An aspartate sits amid the largely nonpolar helical face that this nanobody is modelled against, with leucine, alanine and phenylalanine side chains nearby. The target is the phosphocarrier protein HPr from Actinomycetes. Nothing here is measured in a lab: the structures are computed, and each effect is called from how a prediction rates the interface.

Target sequence: MPDRSVVIASANGLHARPASLFVQAVAASGLAVELTRGDKTLNASSILGLISLGLQHGDEVTLHAEGDNADAVLDDLAGFLGTDHDA

Starting nanobody: QVQLVESGGGLVQPGGSLRLSCAASGFSITLYDMYWVRQAPGKGPEWLSHMNFLGDDTKYTDSVKGRFTISRDNAKNTLYLQMNSLKPDDTAVYYCVAKNYLQPGIKYWGQGTQVTVSS

Predicted complex (target, then binder):
Amino acid sequence: MPDRSVVIASANGLHARPASLFVQAVAASGLAVELTRGDKTLNASSILGLISLGLQHGDEVTLHAEGDNADAVLDDLAGFLGTDHDA
Amino acid sequence: QVQLVESGGGLVQPGGSLRLSCAASGFSITLYDMYWVRQAPGKGPEWLSHMNFLGDDTKYTDSVKGRFTISRDNAKNTLYLQMNSLKPDDTAVYYCVAKNYLQPGIKYWGQGTQVTVSS
Repeated sequence: MPDRSVVIASANGLHARPASLFVQAVAASGLAVELTRGDKTLNASSILGLISLGLQHGDEVTLHAEGDNADAVLDDLAGFLGTDHDA
Repeated sequence: QVQLVESGGGLVQPGGSLRLSCAASGFSITLYDMYWVRQAPGKGPEWLSHMNFLGDDTKYTDSVKGRFTISRDNAKNTLYLQMNSLKPDDTAVYYCVAKNYLQPGIKYWGQGTQVTVSS
């Protein structure tokens, strides 16, 4: 059951632009990706859901997906979240 | 382990056809913009064709437009180049290149496959 945990590295958090890129990548993967922060789990393809979480620098999230390519997809998604896009 | 492996090259007569394959491992091609690049002896690289990560936008340089077709099979994690009406000028090493959509500084190159078009 593939999971990847990552700490949000972007100095301004996952604001609308990186959130939009992330959602597009999730949709393109063809996988049902879930994002969990604390007690809240949501479908990672929901732009409104992601923005509503207000993910900030230093927040830890967990990504979950199933499927033949899930590990590779989660590595790229987690790598994106763990990179500072605001530097 | 990230790897791109091209295959399907060989010797072919002018007017012939070949289909190149580029098998990806260690990443999903659904998150990458994909390219075919060739380099003939003594020349610089020529970027022939591009398919965006969604697979819905393809581009070709003028020298191959109408003769070459880029495509992919997501289930096989493989990119293809169908090459028709081959000419001696198409002789080159052909590479596939994957560029990460989310982090464009991340690029992977295959090792190349030789295509030789000769009588």

Numbering is sequential along each chain, with no antibody scheme applied. That aspartate is the target's Asp76, and in the starting model it hydrogen bonds to the binder's Tyr32 in CDR1. CDR2 rests against the target's Gln24 and Ala28, while CDR3 stretches from Leu21 across Phe80 to Thr83. Each mutant is built on, and compared with, the best design so far, which I call the template.

## Thr30 to Glu

Predicted binding verdict for Thr30 to Glu in the binder: much worse. This CDR1 threonine only grazes the target's Ala28 and Ser29, yet with glutamate there is no reliable complex to inspect. A longer, charged side chain may be awkward beside small residues that offer no countercharge.

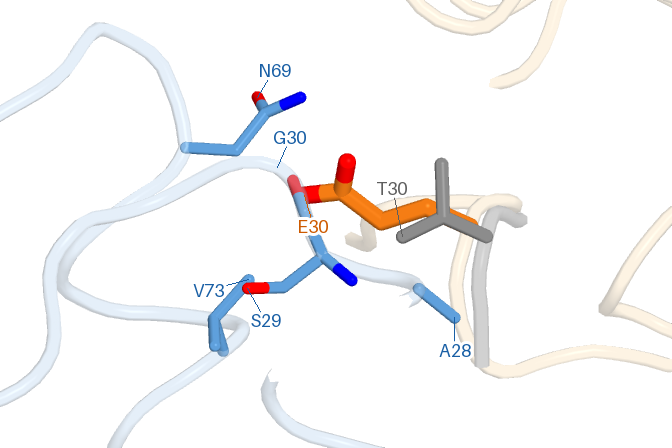
Thr30 to Glu near target Ala28 and Ser29, with the old side chain in gray, the new one in orange and target residues in blue. Each close-up shows one of several predicted models, with close polar atoms joined by dashes; only those that persist from model to model count as bonds in the text.

## Leu102 to Tyr

Against the target, the Leu102 to Tyr mutant is predicted to perform far worse than the template. In CDR3, the leucine nestles among the target's Leu21, Ala25, Leu77 and Phe80, and the mutant cannot be placed with any confidence. My reading is that this greasy hollow suits an aliphatic chain better than a rigid ring tipped with a hydroxyl.

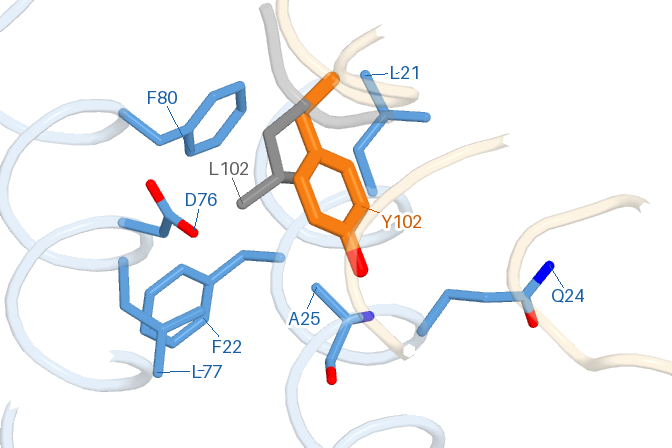
Leu102 to Tyr, laid onto the earlier design's pose, with target Leu21, Ala25, Leu77 and Phe80.

## Asn100 to Gln

Basically, Asn100 to Gln pushes predicted binding sharply downward. The CDR3 asparagine makes only glancing contact with the target's Asp76, and one extra methylene leaves the docking uncertain. So faint a contact doesn't explain the drop; perhaps the short amide helps shape the loop.

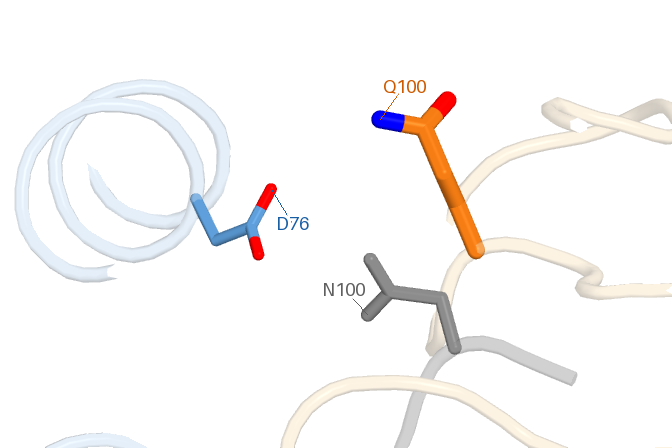
Asn100 to Gln beside target Asp76.

## Gly26 to Asn, Tyr101 to Phe, Leu102 to Met

What happens to predicted binding with Gly26 to Asn, Tyr101 to Phe and Leu102 to Met together is that it goes up. Position 26 in CDR1 skims the target's Ala72 both before and after. In CDR3, Phe101 keeps the tyrosine's contacts with the target's Leu21 and Gln24 but gives up Ala25. Met102 touches Ala25, Leu77 and Phe80 as the leucine did, and trades Leu21 for Asp76. The binder's Gln103 also picks up the target's His85.

A flexible methionine could mould itself to the hollow, and dropping a hydroxyl could suit the nonpolar surroundings of Leu21, but no single mutation can be credited. All three go into the template.

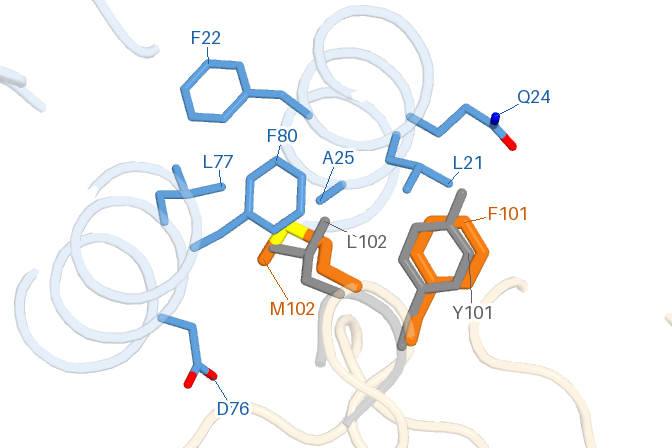
Leu102 to Met and Tyr101 to Phe, with target Leu21, Gln24, Ala25, Asp76, Leu77 and Phe80.

## Phe27 to Ile

Where Phe27 to Ile is made, the binder's predicted affinity climbs a long way. The CDR1 phenylalanine just brushes the target's Ala72, and isoleucine brushes Ala72 and Asn69, which is too little change to account for the gain. A smaller hydrophobic side chain may let CDR1 settle more comfortably against the helix. Ile27 is carried forward.

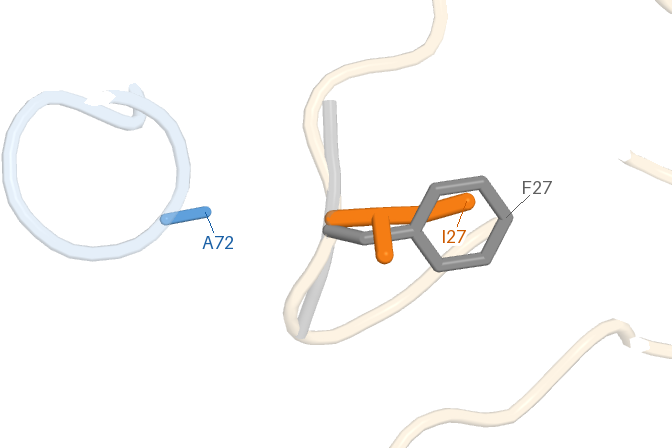
Phe27 to Ile beside target Ala72.

## Gln103 to Val

The computed verdict on Gln103 to Val is that binding is greatly worsened. This CDR3 glutamine lies against the target's Phe80 and His85 and hydrogen bonds to Thr83, whereas valine keeps only Phe80. It is short and has no polar tip, so it probably cannot serve the loop that carries Thr83 and His85.

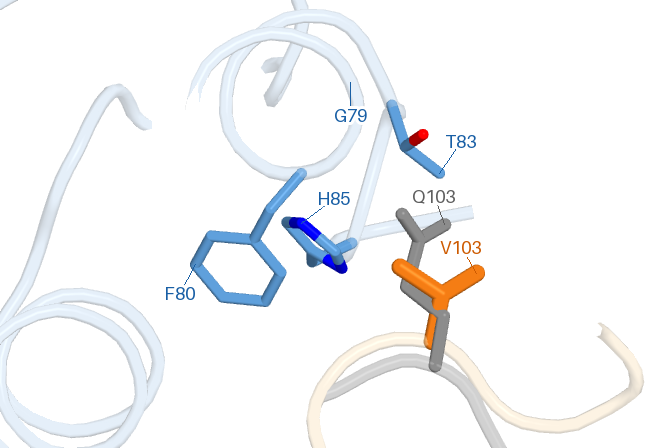
Gln103 to Val among target Phe80, Thr83 and His85.

## Gln103 to Gly

The Gln103 to Gly mutant falls far short of the template in the prediction. No dependable binding mode emerges. Glycine leaves no side chain to meet the target's Phe80, Thr83 or His85, and its backbone freedom may loosen CDR3 as well.

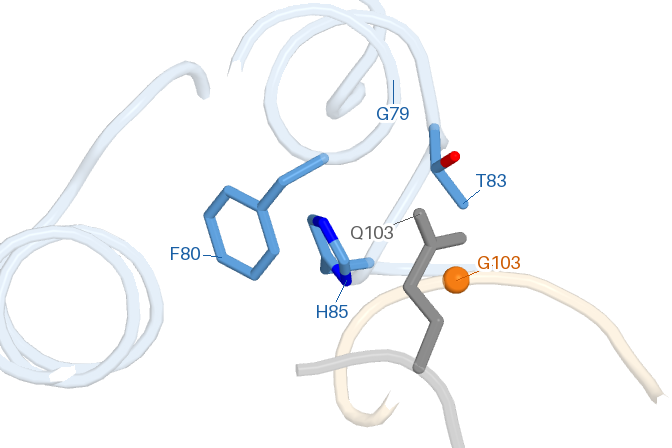
Gln103 to Gly, with target Phe80, Thr83 and His85.

## Ile27 to Trp

Ile27 to Trp sends modelled binding steeply downward. The isoleucine's light contacts with the target's Asn69 and Ala72 give way to a complex too uncertain to read. Since phenylalanine already does worse than isoleucine here, a still larger ring plausibly crowds CDR1.

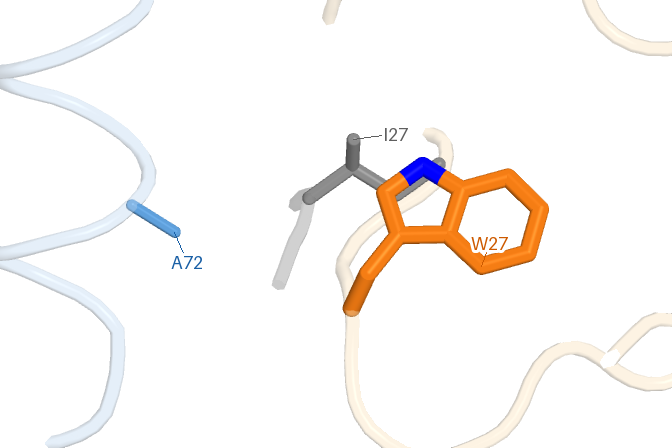
Ile27 to Trp beside target Ala72.

## Leu54 to Arg

With Leu54 to Arg, what predicted binding does is go up. The CDR2 leucine leans on the target's Ala28, while arginine hydrogen bonds to Gln24 instead. Its long chain and hydrogen bond donors are a good match for a glutamine, and that bond seems to be worth more than a small nonpolar contact. Arg54 joins the template.

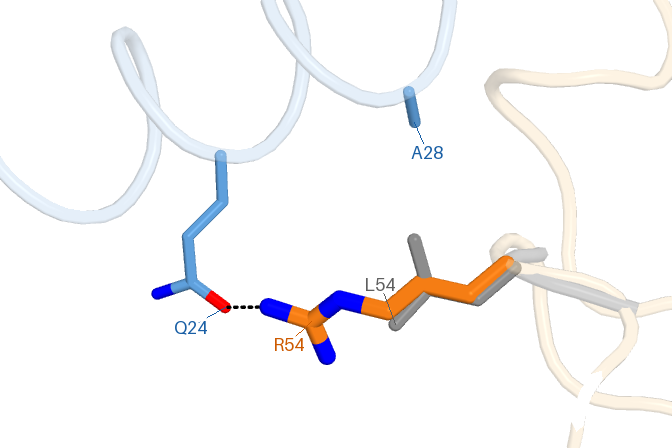
Leu54 to Arg, with target Gln24 and Ala28.

## Phe101 to Leu

Where Phe101 to Leu is made, expected affinity slips badly. The ring spans the target's Leu21 and Gln24, but leucine reaches only Leu21. Two residues along, the binder's Gln103 also loses Phe80 and His85. That suggests the ring both covers target surface and holds the rest of CDR3 in position, which hydrophobicity alone does not achieve.

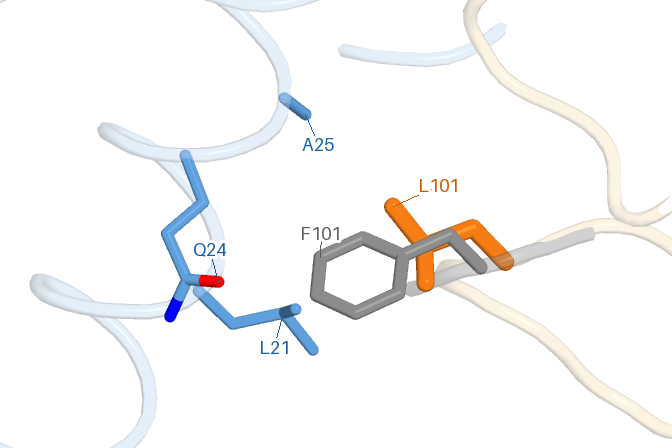
Phe101 to Leu, with target Leu21, Gln24 and Ala25.

## Ile27 to Leu

Predicted binding verdict for Ile27 to Leu: steady. Either side chain makes just a light touch on the target's Ala72. A medium aliphatic residue appears to be what counts, wherever it branches. The template keeps Ile27.

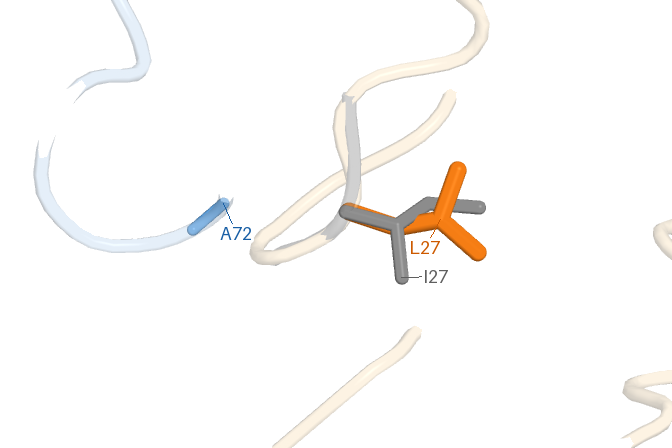
Ile27 to Leu beside target Ala72.

## Asn26 to Asp

Against the target, the Asn26 to Asp mutant is computed to perform on par with the template. Both residues skim the target's Ala72, so this rim position seems to accept a negative charge without gaining from it. Asn26 stays.

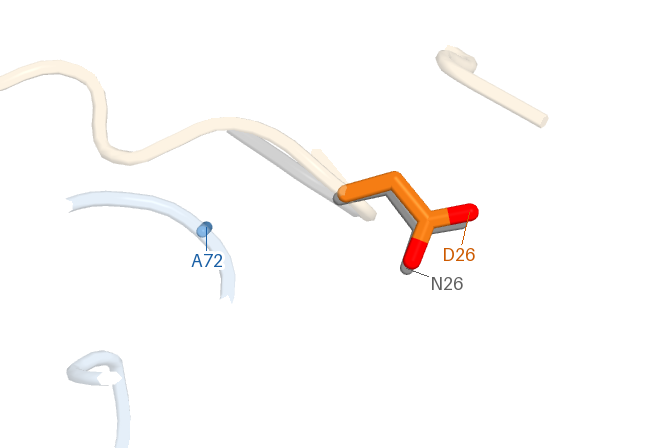
Asn26 to Asp beside target Ala72.

## Phe53 to Leu

Basically, Phe53 to Leu moves predicted binding downward. The CDR2 phenylalanine covers the target's Gln24 and Ala28, and leucine retains only Ala28. The hydrogen bond from the binder's Arg54 to Gln24 disappears too, so the flat ring may help line up that pair.

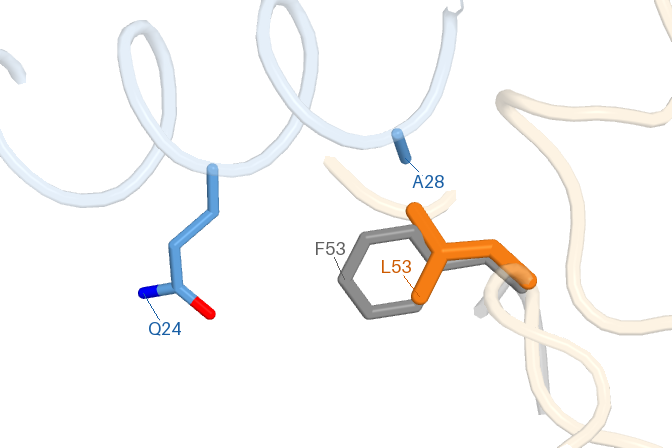
Phe53 to Leu, with target Gln24 and Ala28.

## Thr30 to Asn, Asn100 to Ser, Phe101 to Val

What happens to modelled binding with Thr30 to Asn, Asn100 to Ser and Phe101 to Val is that it drops heavily. Asn30 actually engages more than the threonine does, resting on the target's Ala28 and Ser29 and hydrogen bonding to their backbone. CDR3 retreats, though: Ser100 has no lasting contact in place of the light one with Asp76, and Val101 keeps Leu21 but loses Gln24. The binder's Gln103 shifts to the target's Gly79, giving up Phe80, His85 and its bond to Thr83.

The pattern resembles the Leu101 mutant, which makes the missing ring a suspect, but the three effects cannot be separated. New hydrogen bonds in one loop do not guarantee a better interface overall.

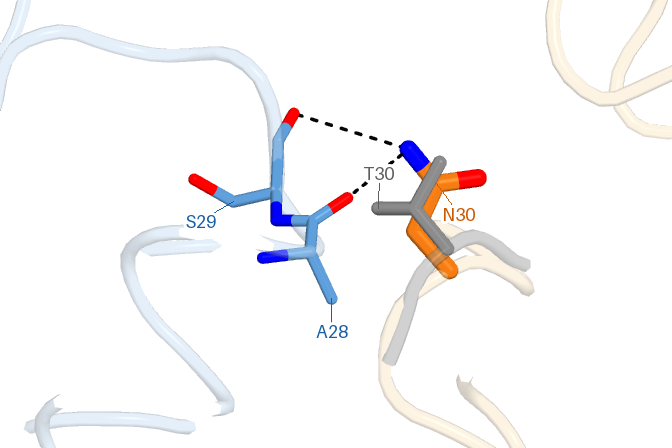
Thr30 to Asn beside target Ala28 and Ser29.

## Arg54 to His, Asn100 to Arg, Gln103 to His

With Arg54 to His, Asn100 to Arg and Gln103 to His, predicted affinity plunges. The mutations replace the binder's hydrogen bond partners for the target's Gln24 and Thr83, and no trustworthy complex results. Arginine near the target's Asp76 looks like a salt bridge on paper, but nothing here supports one, and the blame cannot be assigned to any one change.

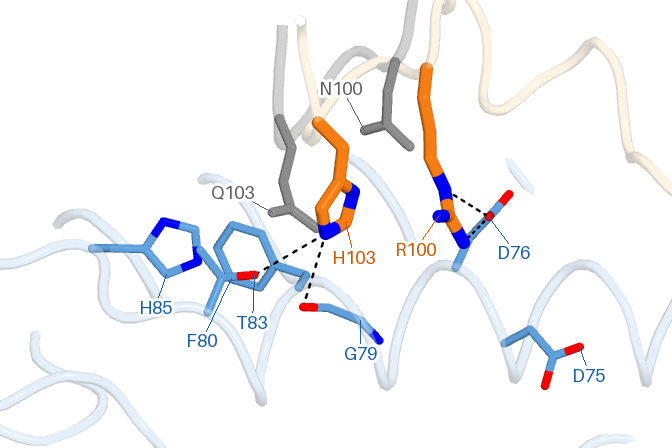
Gln103 to His and Asn100 to Arg, with target Asp76, Phe80, Thr83 and His85.

## Ile27 to Tyr

For Ile27 to Tyr, the modelled verdict is much weaker binding. Tyrosine keeps the faint contact with the target's Ala72 and adds one with Asp76, but the interface frays elsewhere. The binder's Leu31 leaves Ser29, Tyr32 no longer lies snugly against Asp76, and Gln103 loses its bond to Thr83. Those scattered losses suggest that a ring here nudges the whole binder out of position.

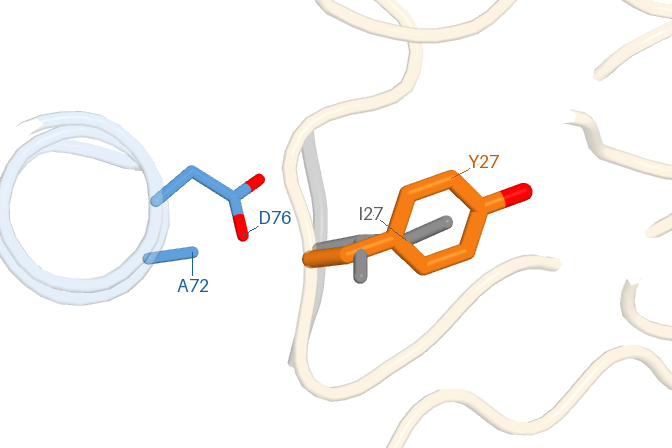
Ile27 to Tyr, with target Ala72 and Asp76.

## Gln103 to Tyr

The Gln103 to Tyr mutant is expected to perform far below the template. The ring lies on the target's Gly79 and Phe80, without the glutamine's His85 contact or hydrogen bond to Thr83, and the binder's Phe53 comes off Gln24. Tyrosine can hydrogen bond, but its hydroxyl is presumably in the wrong place to stand in for the amide.

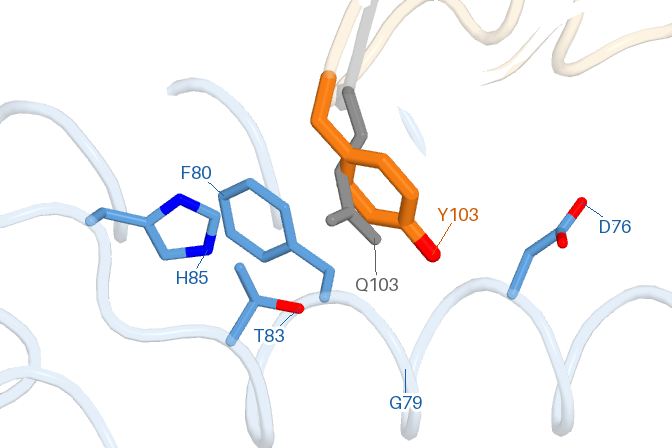
Gln103 to Tyr, with target Gly79, Phe80, Thr83 and His85.

## Gln103 to Trp

Gln103 to Trp drives computed binding a long way down. Tryptophan covers the target's Gly79, Phe80 and Thr83, yet makes no hydrogen bond to Thr83 and misses His85. Smaller and larger replacements alike do poorly, so glutamine's particular reach and polar tip appear to matter more than bulk.

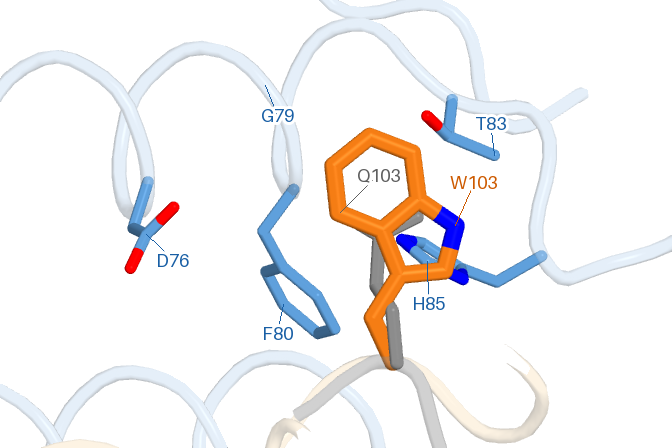
Gln103 to Trp, with target Gly79, Phe80, Thr83 and His85.

## The best design and what the predictions favor

The overall best carries Gly26 to Asn, Phe27 to Ile, Leu54 to Arg, Tyr101 to Phe and Leu102 to Met. It is predicted to bind far better than the starting nanobody, with a confidently modelled interface.

Final sequence: QVQLVESGGGLVQPGGSLRLSCAASNISITLYDMYWVRQAPGKGPEWLSHMNFRGDDTKYTDSVKGRFTISRDNAKNTLYLQMNSLKPDDTAVYYCVAKNFMQPGIKYWGQGTQVTVSS

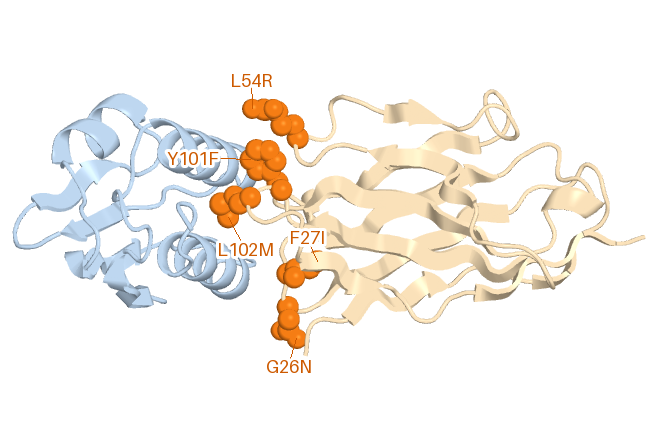
The whole final complex, with the target in pale blue, the binder in pale orange and side chains that differ from the start as orange spheres.

In CDR3, the predictions favor a phenylalanine ring at 101 over the target's Leu21 and Gln24, and a flexible nonpolar chain at 102. In the final model, Met102 meets the target's Leu21, Ala25, Asp76, Leu77 and Phe80. Position 103 wants glutamine, to touch Phe80 and His85 while hydrogen bonding to Thr83. In CDR2, the favored pair is Phe53 over the target's Gln24 and Ala28, with Arg54 bonding to Gln24.

In CDR1, Leu31 contacts the target's Ala25, Ser29, Val73 and Asp76, and Tyr32 bonds to Asp76, though neither is tested by mutation. Position 27 does best with isoleucine or leucine, and position 26 takes asparagine or aspartate.

The predictions argue against aromatic rings at 27, tyrosine at 102, swapping the rings at 53 or 101 for aliphatic side chains, and replacing Gln103. They also disfavor glutamate at 30 and glutamine at 100, even though the original residues there hardly meet the target.